# Reading nanobody mutations against the synaptotagmin-15B C2 domain

How does a binder grip the open face of a β-sheet, where nonpolar and charged side chains lie side by side? It has to cover the greasy surface without stripping water from polar groups that it cannot pair. That is the problem posed by this site on the C2 domain of human synaptotagmin-15B.

Target sequence: CLGRLWFSVEYEQEAERLLVGLIKAQHLQAPSETCSPLVKLYLLPDERRFLQSKTKRKTSNPQFDEHFIFQVSSKTITQRVLKFSVYHVDRQRKHQLLGQVLFPLKNETLVGDCRRVI

Starting nanobody: QVQLQESGGGLVQAGDSLRLSCTTSGSTSRILFIGWFRQAPGEEREFGASISRFGITYYADSVKGRFTISRDNAKNTVYLQMNSLKAEDTAVYYCAATEGIDPPRVSGYAYWGQGTQVTVSS

Co-folded model of the target and the binder:
Amino acid sequence: CLGRLWFSVEYEQEAERLLVGLIKAQHLQAPSETCSPLVKLYLLPDERRFLQSKTKRKTSNPQFDEHFIFQVSSKTITQRVLKFSVYHVDRQRKHQLLGQVLFPLKNETLVGDCRRVI
Amino acid sequence: QVQLQESGGGLVQAGDSLRLSCTTSGSTSRILFIGWFRQAPGEEREFGASISRFGITYYADSVKGRFTISRDNAKNTVYLQMNSLKAEDTAVYYCAATEGIDPPRVSGYAYWGQGTQVTVSS
């Protein structure tokens, strides 16, 4: 699936907070029905805790406009990877993975600038 | 340690437009949203509009389509363009800032300006 996800990140050094803006996705394709996407956000290597967006009903081009905050030490932030897992929620409320984006949190991505991934 | 200063209020006629400005200063690195709230006489403060650090905007239903929030990062200023003003828009307008992620919730805003009066005569 060759969808696109638009998001922004910024790390606040003083507060030790990673700010994530989940903006929208485009061209999502569910296997057998109209797409109803949601996104789970992980801060790897931790695969147990996640933050989750609202589910957008019946759209392949969801507009999320949601913000998320991870508390993460400045000592370890550059060792972390922000993972977006994009799911379709079917009529049985099961989450079917549509795709994922991995965004390593290196020094060039920790400045105050907004980044978009195509 | 965040200071907010509103400007641009005044007396206008119904149907007119007015632009409010909110200049921010101080230790703003933790601010996620800057928003506009308003308070009519005898009423509680209500949410009008907000804009995030990333430029994502939110509007109350009562102003959607008439008000536009924007920002100029070079000037550390957030603007509220108010079009098609009505007598019901008469209020003191406050600029506020929050480090939280719930933009319409008044109690989540820790920093407030002194307010600017907007009066719309019919």

Every structure here is computed, and every change in binding is a prediction model's judgment of the variant's interface, not a measurement. Residues are numbered sequentially along each chain, not by an antibody scheme. All mutations are in the nanobody, and each trial is built on and compared with the reference, the best design so far.

## Trial 1: I56Y

What does I56Y do in CDR2? Computed binding goes down sharply. Isoleucine rests against target D65 and H67, whereas the tyrosine variant has no reliable docking position. The larger ring may not fit, and I56 stays.

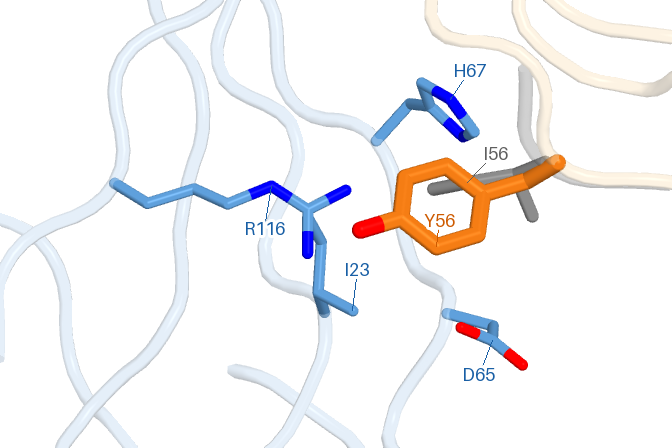
I56Y laid onto the earlier design's pose near target I23, D65 and H67, with the old side chain gray, the new one orange and target residues blue. Dashes in these pictures mark polar contacts in a single prediction; only those that persist from model to model count as bonds in the text.

## Trial 2: I101M

How does I101M, a swap between nonpolar residues in CDR3, fare? It underperforms badly in silico and is dropped. Isoleucine lies against target H67 and I69, and with methionine the model cannot settle on a complex. Its branched, stiffer shape seems to matter as well as its greasiness.

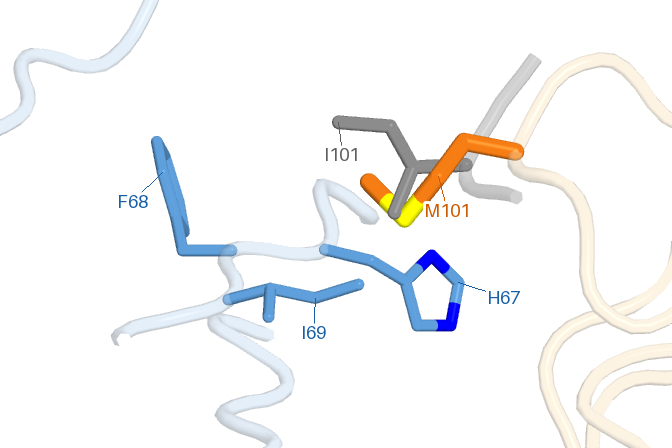
I101M beside target H67, F68 and I69.

## Trial 3: S29H+S52L+I56Q

What follows from S29H+S52L+I56Q, spanning CDR1 and CDR2? The predicted effect is strongly negative, so the starting design remains the reference. There, S29 hydrogen-bonds to target E14, S52 hydrogen-bonds to target H67, and I56 covers target D65 and H67. The variant cannot be placed with confidence. Leucine's inability to replace the serine's bond is one possible cause, but no mutation is isolated.

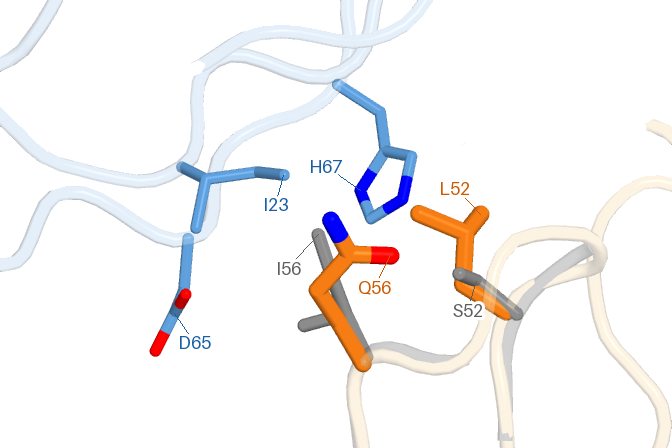
I56Q and S52L laid onto the earlier design's pose near target I23, D65 and H67.

## Trial 4: D102E

Does lengthening a CDR3 acid with D102E matter? Computed binding goes up, and the variant becomes the reference. Neither aspartate nor glutamate holds a lasting contact with the target, so the contacts leave the gain unexplained.

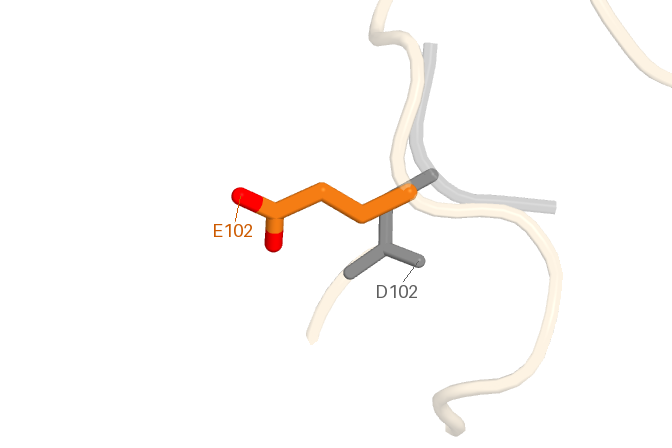
D102E, with no target residue close enough to draw.

## Trial 5: F33I+Y58H

What happens when F33I+Y58H replaces a ring in each of CDR1 and CDR2? The pair outperforms the reference in silico and is carried forward. Both old rings lean on target H67, and neither new residue does. H58 preserves the hydrogen bond to the backbone of target D65 and also rests against that residue. Less crowding around H67 may help, though neither mutation can be credited alone.

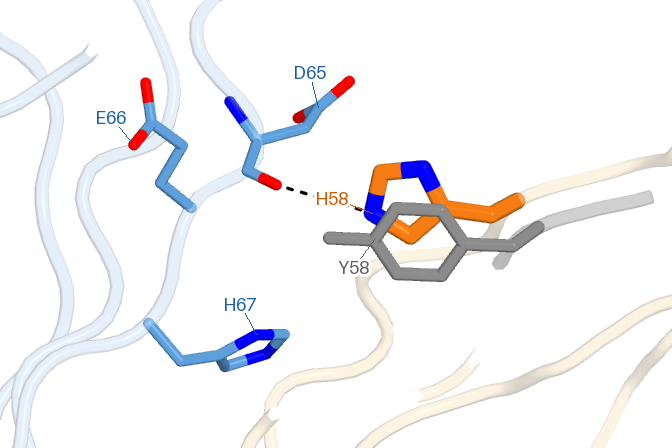
Y58H beside target D65, E66 and H67.

## Trial 6: L32F

What comes of adding a ring to CDR1 with L32F? By the model, the nanobody is more likely to bind, and F32 joins the reference. Leucine at this stage only grazes target L19 and I69, while phenylalanine sits against target L19 and H67. The broad nonpolar ring probably spans the two neighboring strands more fully.

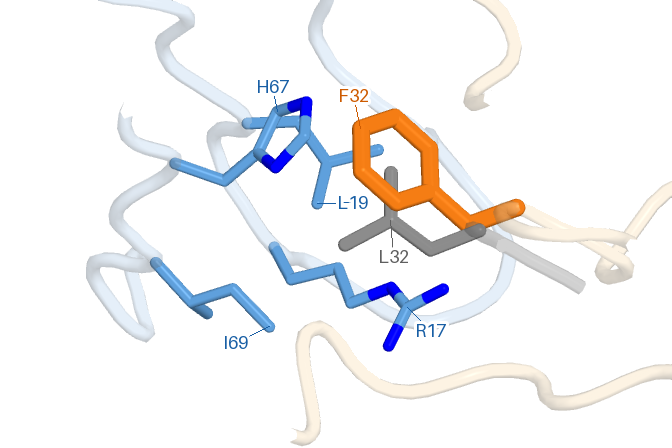
L32F among target R17, L19, H67 and I69.

## Trial 7: G55D

How does CDR2 respond to G55D? The predicted effect is positive, and the mutation is kept. Neither residue touches the target consistently. Nanobody R53 now lies near target R17, but like charges should repel, so the contacts do not account for the improvement.

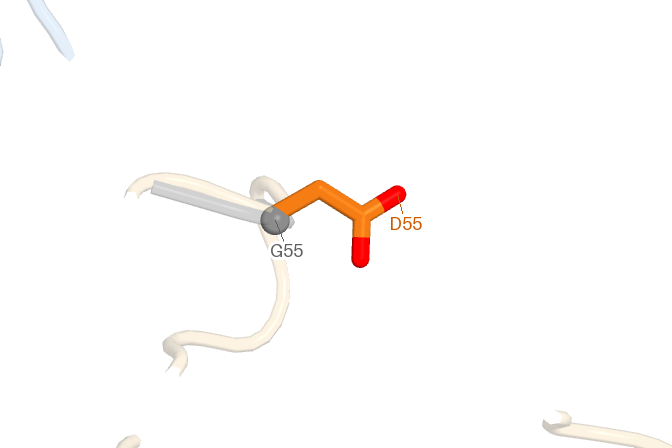
G55D, with no target residue within drawing range.

## Trial 8: S29R+F54Y

What does S29R+F54Y bring to CDR1 and CDR2? Computed binding falls steeply, and both mutations are discarded. S29 merely brushes target E12 and E14, but F54 lies across target S8, V9, E10, L19, V20 and G21. The variant yields no trustworthy complex. Burying an added hydroxyl there could be costly, although the new arginine may also be responsible.

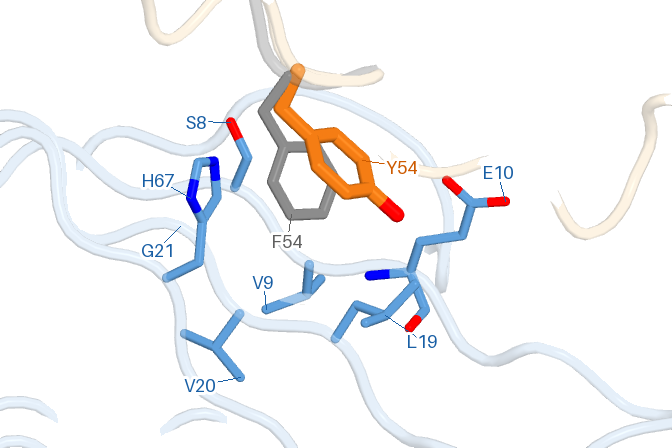
F54Y laid onto the earlier design's pose near target S8, V9, E10, L19, V20 and G21.

## Trial 9: F32W+R53K

How do the conservative swaps F32W+R53K compare with the reference? They underperform by a wide margin in silico and are not kept. Tryptophan retains target L19 but trades target H67 for E10. In CDR2, arginine forms salt bridges with target E10 and E12, while lysine reaches only E10, plausibly because it lacks arginine's broad, forked tip. Either loss could drive the result.

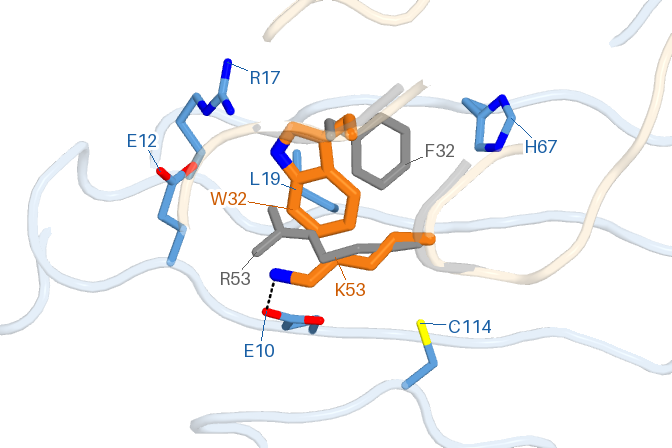
F32W and R53K near target E10, E12, R17, L19 and H67.

## Trial 10: E99W

What is the effect of E99W in CDR3? The model makes binding less likely, so E99 stays. A backbone hydrogen bond with target R17 survives, and nanobody R53 no longer sits near that like charge. Neither observation explains the decline.

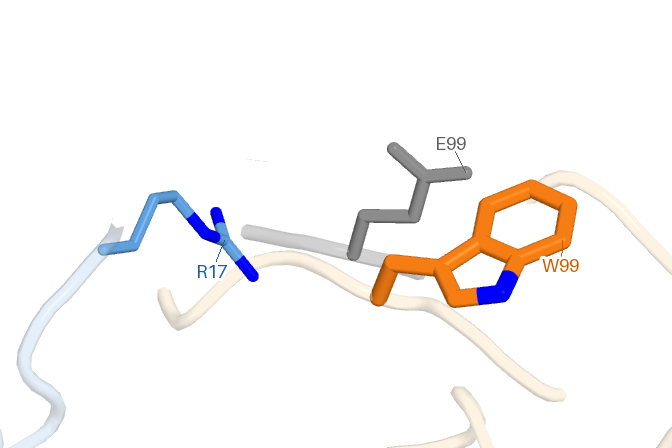
E99W beside target R17.

## Trial 11: S52Q

What happens when S52Q lengthens a polar residue in CDR2? The predicted effect is large and negative, and serine is retained. S52 both touches and hydrogen-bonds to target H67, while the glutamine variant has no dependable placement. Since glutamine can also form hydrogen bonds, size is the likelier problem.

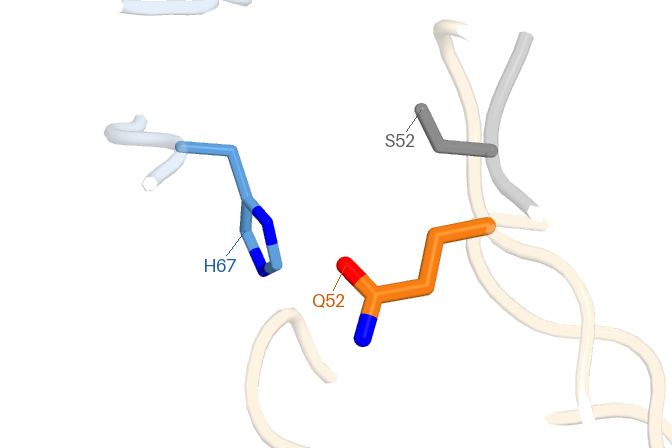
S52Q beside target H67.

## Trial 12: S52N+I56L+I101V

How do the modest changes S52N+I56L+I101V add up? Computed binding drops a long way, leaving the reference as it is. All the original residues meet target H67, with I56 also covering target G21, I23 and D65, and I101 covering target F68 and I69. The model finds no convincing arrangement for the variant. The fit around H67 appears sensitive to shape, but the blame cannot be divided.

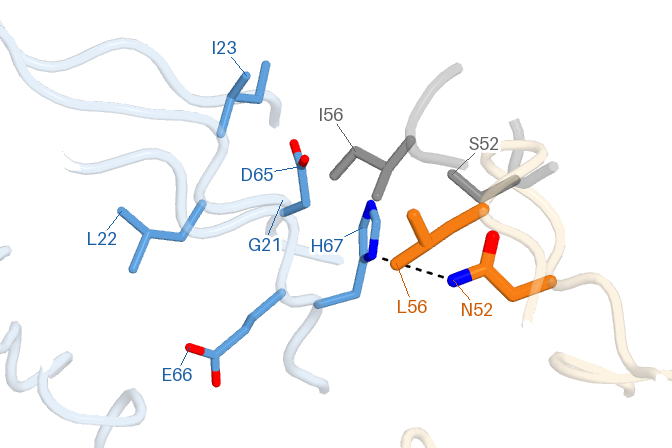
I56L and S52N near target G21, I23, D65 and H67.

## Trial 13: F32L+F54L+H58Q

What results from removing rings with F32L+F54L+H58Q? The variant is far less likely to bind, by the model, and is set aside. L32 loses target H67 and only skims L19 and I69. L54 holds just target L19 and V20 out of phenylalanine's wide patch, and Q58 loses the bond to the backbone of target D65. Any of these thinned contacts may contribute.

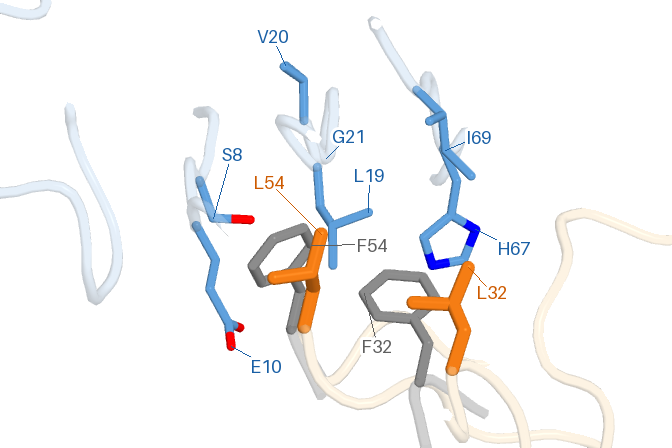
F54L and F32L near target L19, V20, H67 and I69.

## Trial 14: I34M+P104Y+G108A

Where does I34M+P104Y+G108A, in CDR1 and CDR3, lead? Computed binding rises, and the whole set enters the reference. None of these positions engages the target steadily before or after. An indirect effect on loop shape is possible, but the contacts offer no explanation.

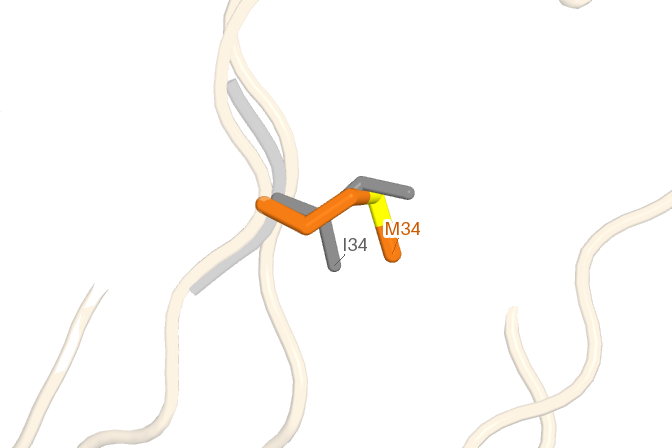
I34M, with no target residue near enough to show.

## Trial 15: S29A+F32Y+F54S

How does S29A+F32Y+F54S perform? It underperforms heavily in silico, and none of it is kept. Position 29 grazes target E12 either way. Y32 keeps target L19 and H67 and adds a hydrogen bond to the latter. S54, however, gives up the broad nonpolar contact and only brushes target S8 and H67, making it the leading suspect without isolating it.

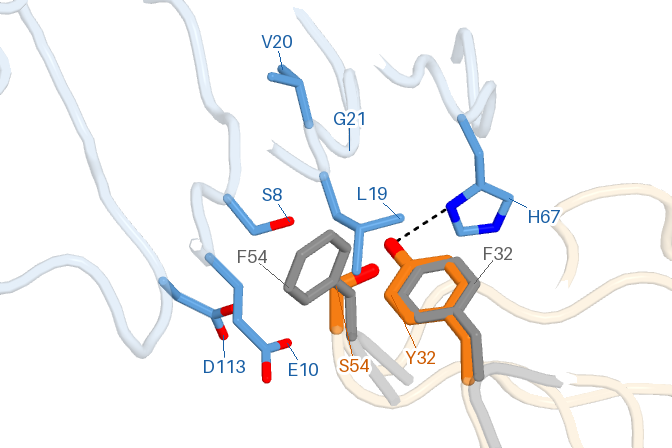
F54S and F32Y near target S8, E10, L19, V20, G21 and H67.

## Trial 16: F32T

What does the small polar side chain of F32T do in CDR1? Computed binding goes down, so F32 remains. Threonine reaches target L19 but not H67. Elsewhere, I56 loses target G21 and I101 loses target F68, while R30 gains target A15 and H58 settles against target D65. The ring may help seat the other loops.

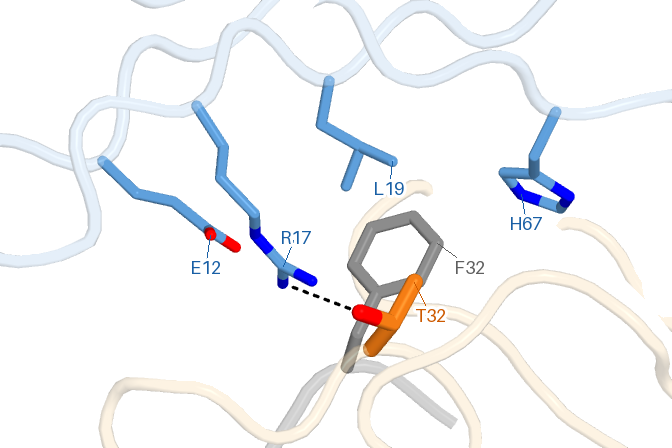
F32T near target E12, R17, L19 and H67.

## Trial 17: R30K

What follows from R30K in CDR1? The predicted effect is about neutral, and the reference keeps R30. Arginine lightly touches target E12, A15 and R17, and lysine brushes only R17. With the charge preserved and so little contact, there is apparently little to lose.

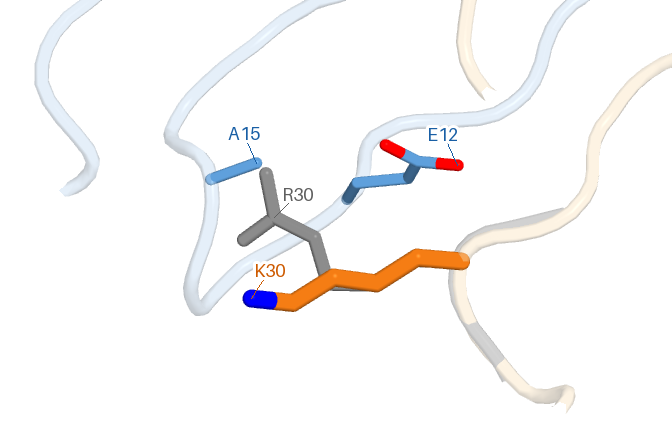
R30K near target E12 and A15.

## Trial 18: F32Y

How does F32Y fare on its own? It underperforms the reference in silico and is dropped. Tyrosine keeps target L19 and H67, adds I69, and hydrogen-bonds to the backbone of target V20 and F68. Nanobody H58 also gains packing against target D65. These extra contacts do not explain a loss, though removing water from the hydroxyl may cost more than its bonds return.

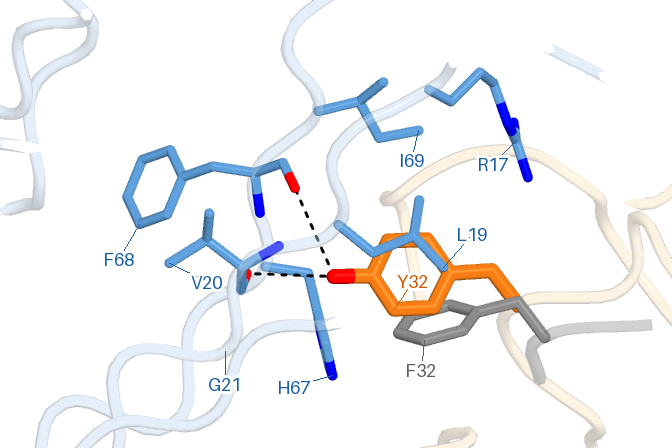
F32Y among target L19, V20, H67, F68 and I69.

## The resulting design

The best design comes from trial 14 and carries L32F+F33I+I34M+G55D+Y58H+D102E+P104Y+G108A. It far outperforms the start in silico, and its interface is predicted with confidence.

Final sequence: QVQLQESGGGLVQAGDSLRLSCTTSGSTSRIFIMGWFRQAPGEEREFGASISRFDITHYADSVKGRFTISRDNAKNTVYLQMNSLKAEDTAVYYCAATEGIEPYRVSAYAYWGQGTQVTVSS

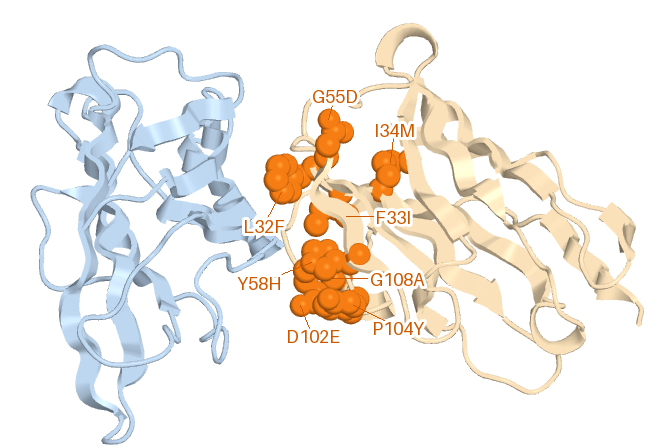
The whole final complex, with the target pale blue, the nanobody pale orange and side chains that differ from the start as orange spheres.

## What does this target want from a binder?

The predictions favor closely fitted nonpolar cover around target L19 and H67. On the nanobody, F32 bridges those two residues, F54 lies across the adjoining strands, and branched I56 and I101 flank H67. The evidence for F54 comes only from combined mutations.

The favored polar partners are a small serine at 52 for target H67, arginine at 53 for target E10 and E12, and histidine at 58 for the backbone of target D65, although neither 53 nor 58 is varied alone. At 99, which shares a backbone hydrogen bond with target R17, glutamate is preferred to tryptophan. The model also favors D55, E102 and the group of M34, Y104 and A108, despite their lack of steady target contact.

The predictions argue against a longer side chain at 52, tyrosine at 56, methionine at 101, and shrinking or adding a hydroxyl to the ring at 32 or, less certainly, at 54. On this sheet, a chemically similar residue can be a poor substitute, and extra contacts do not always raise computed binding.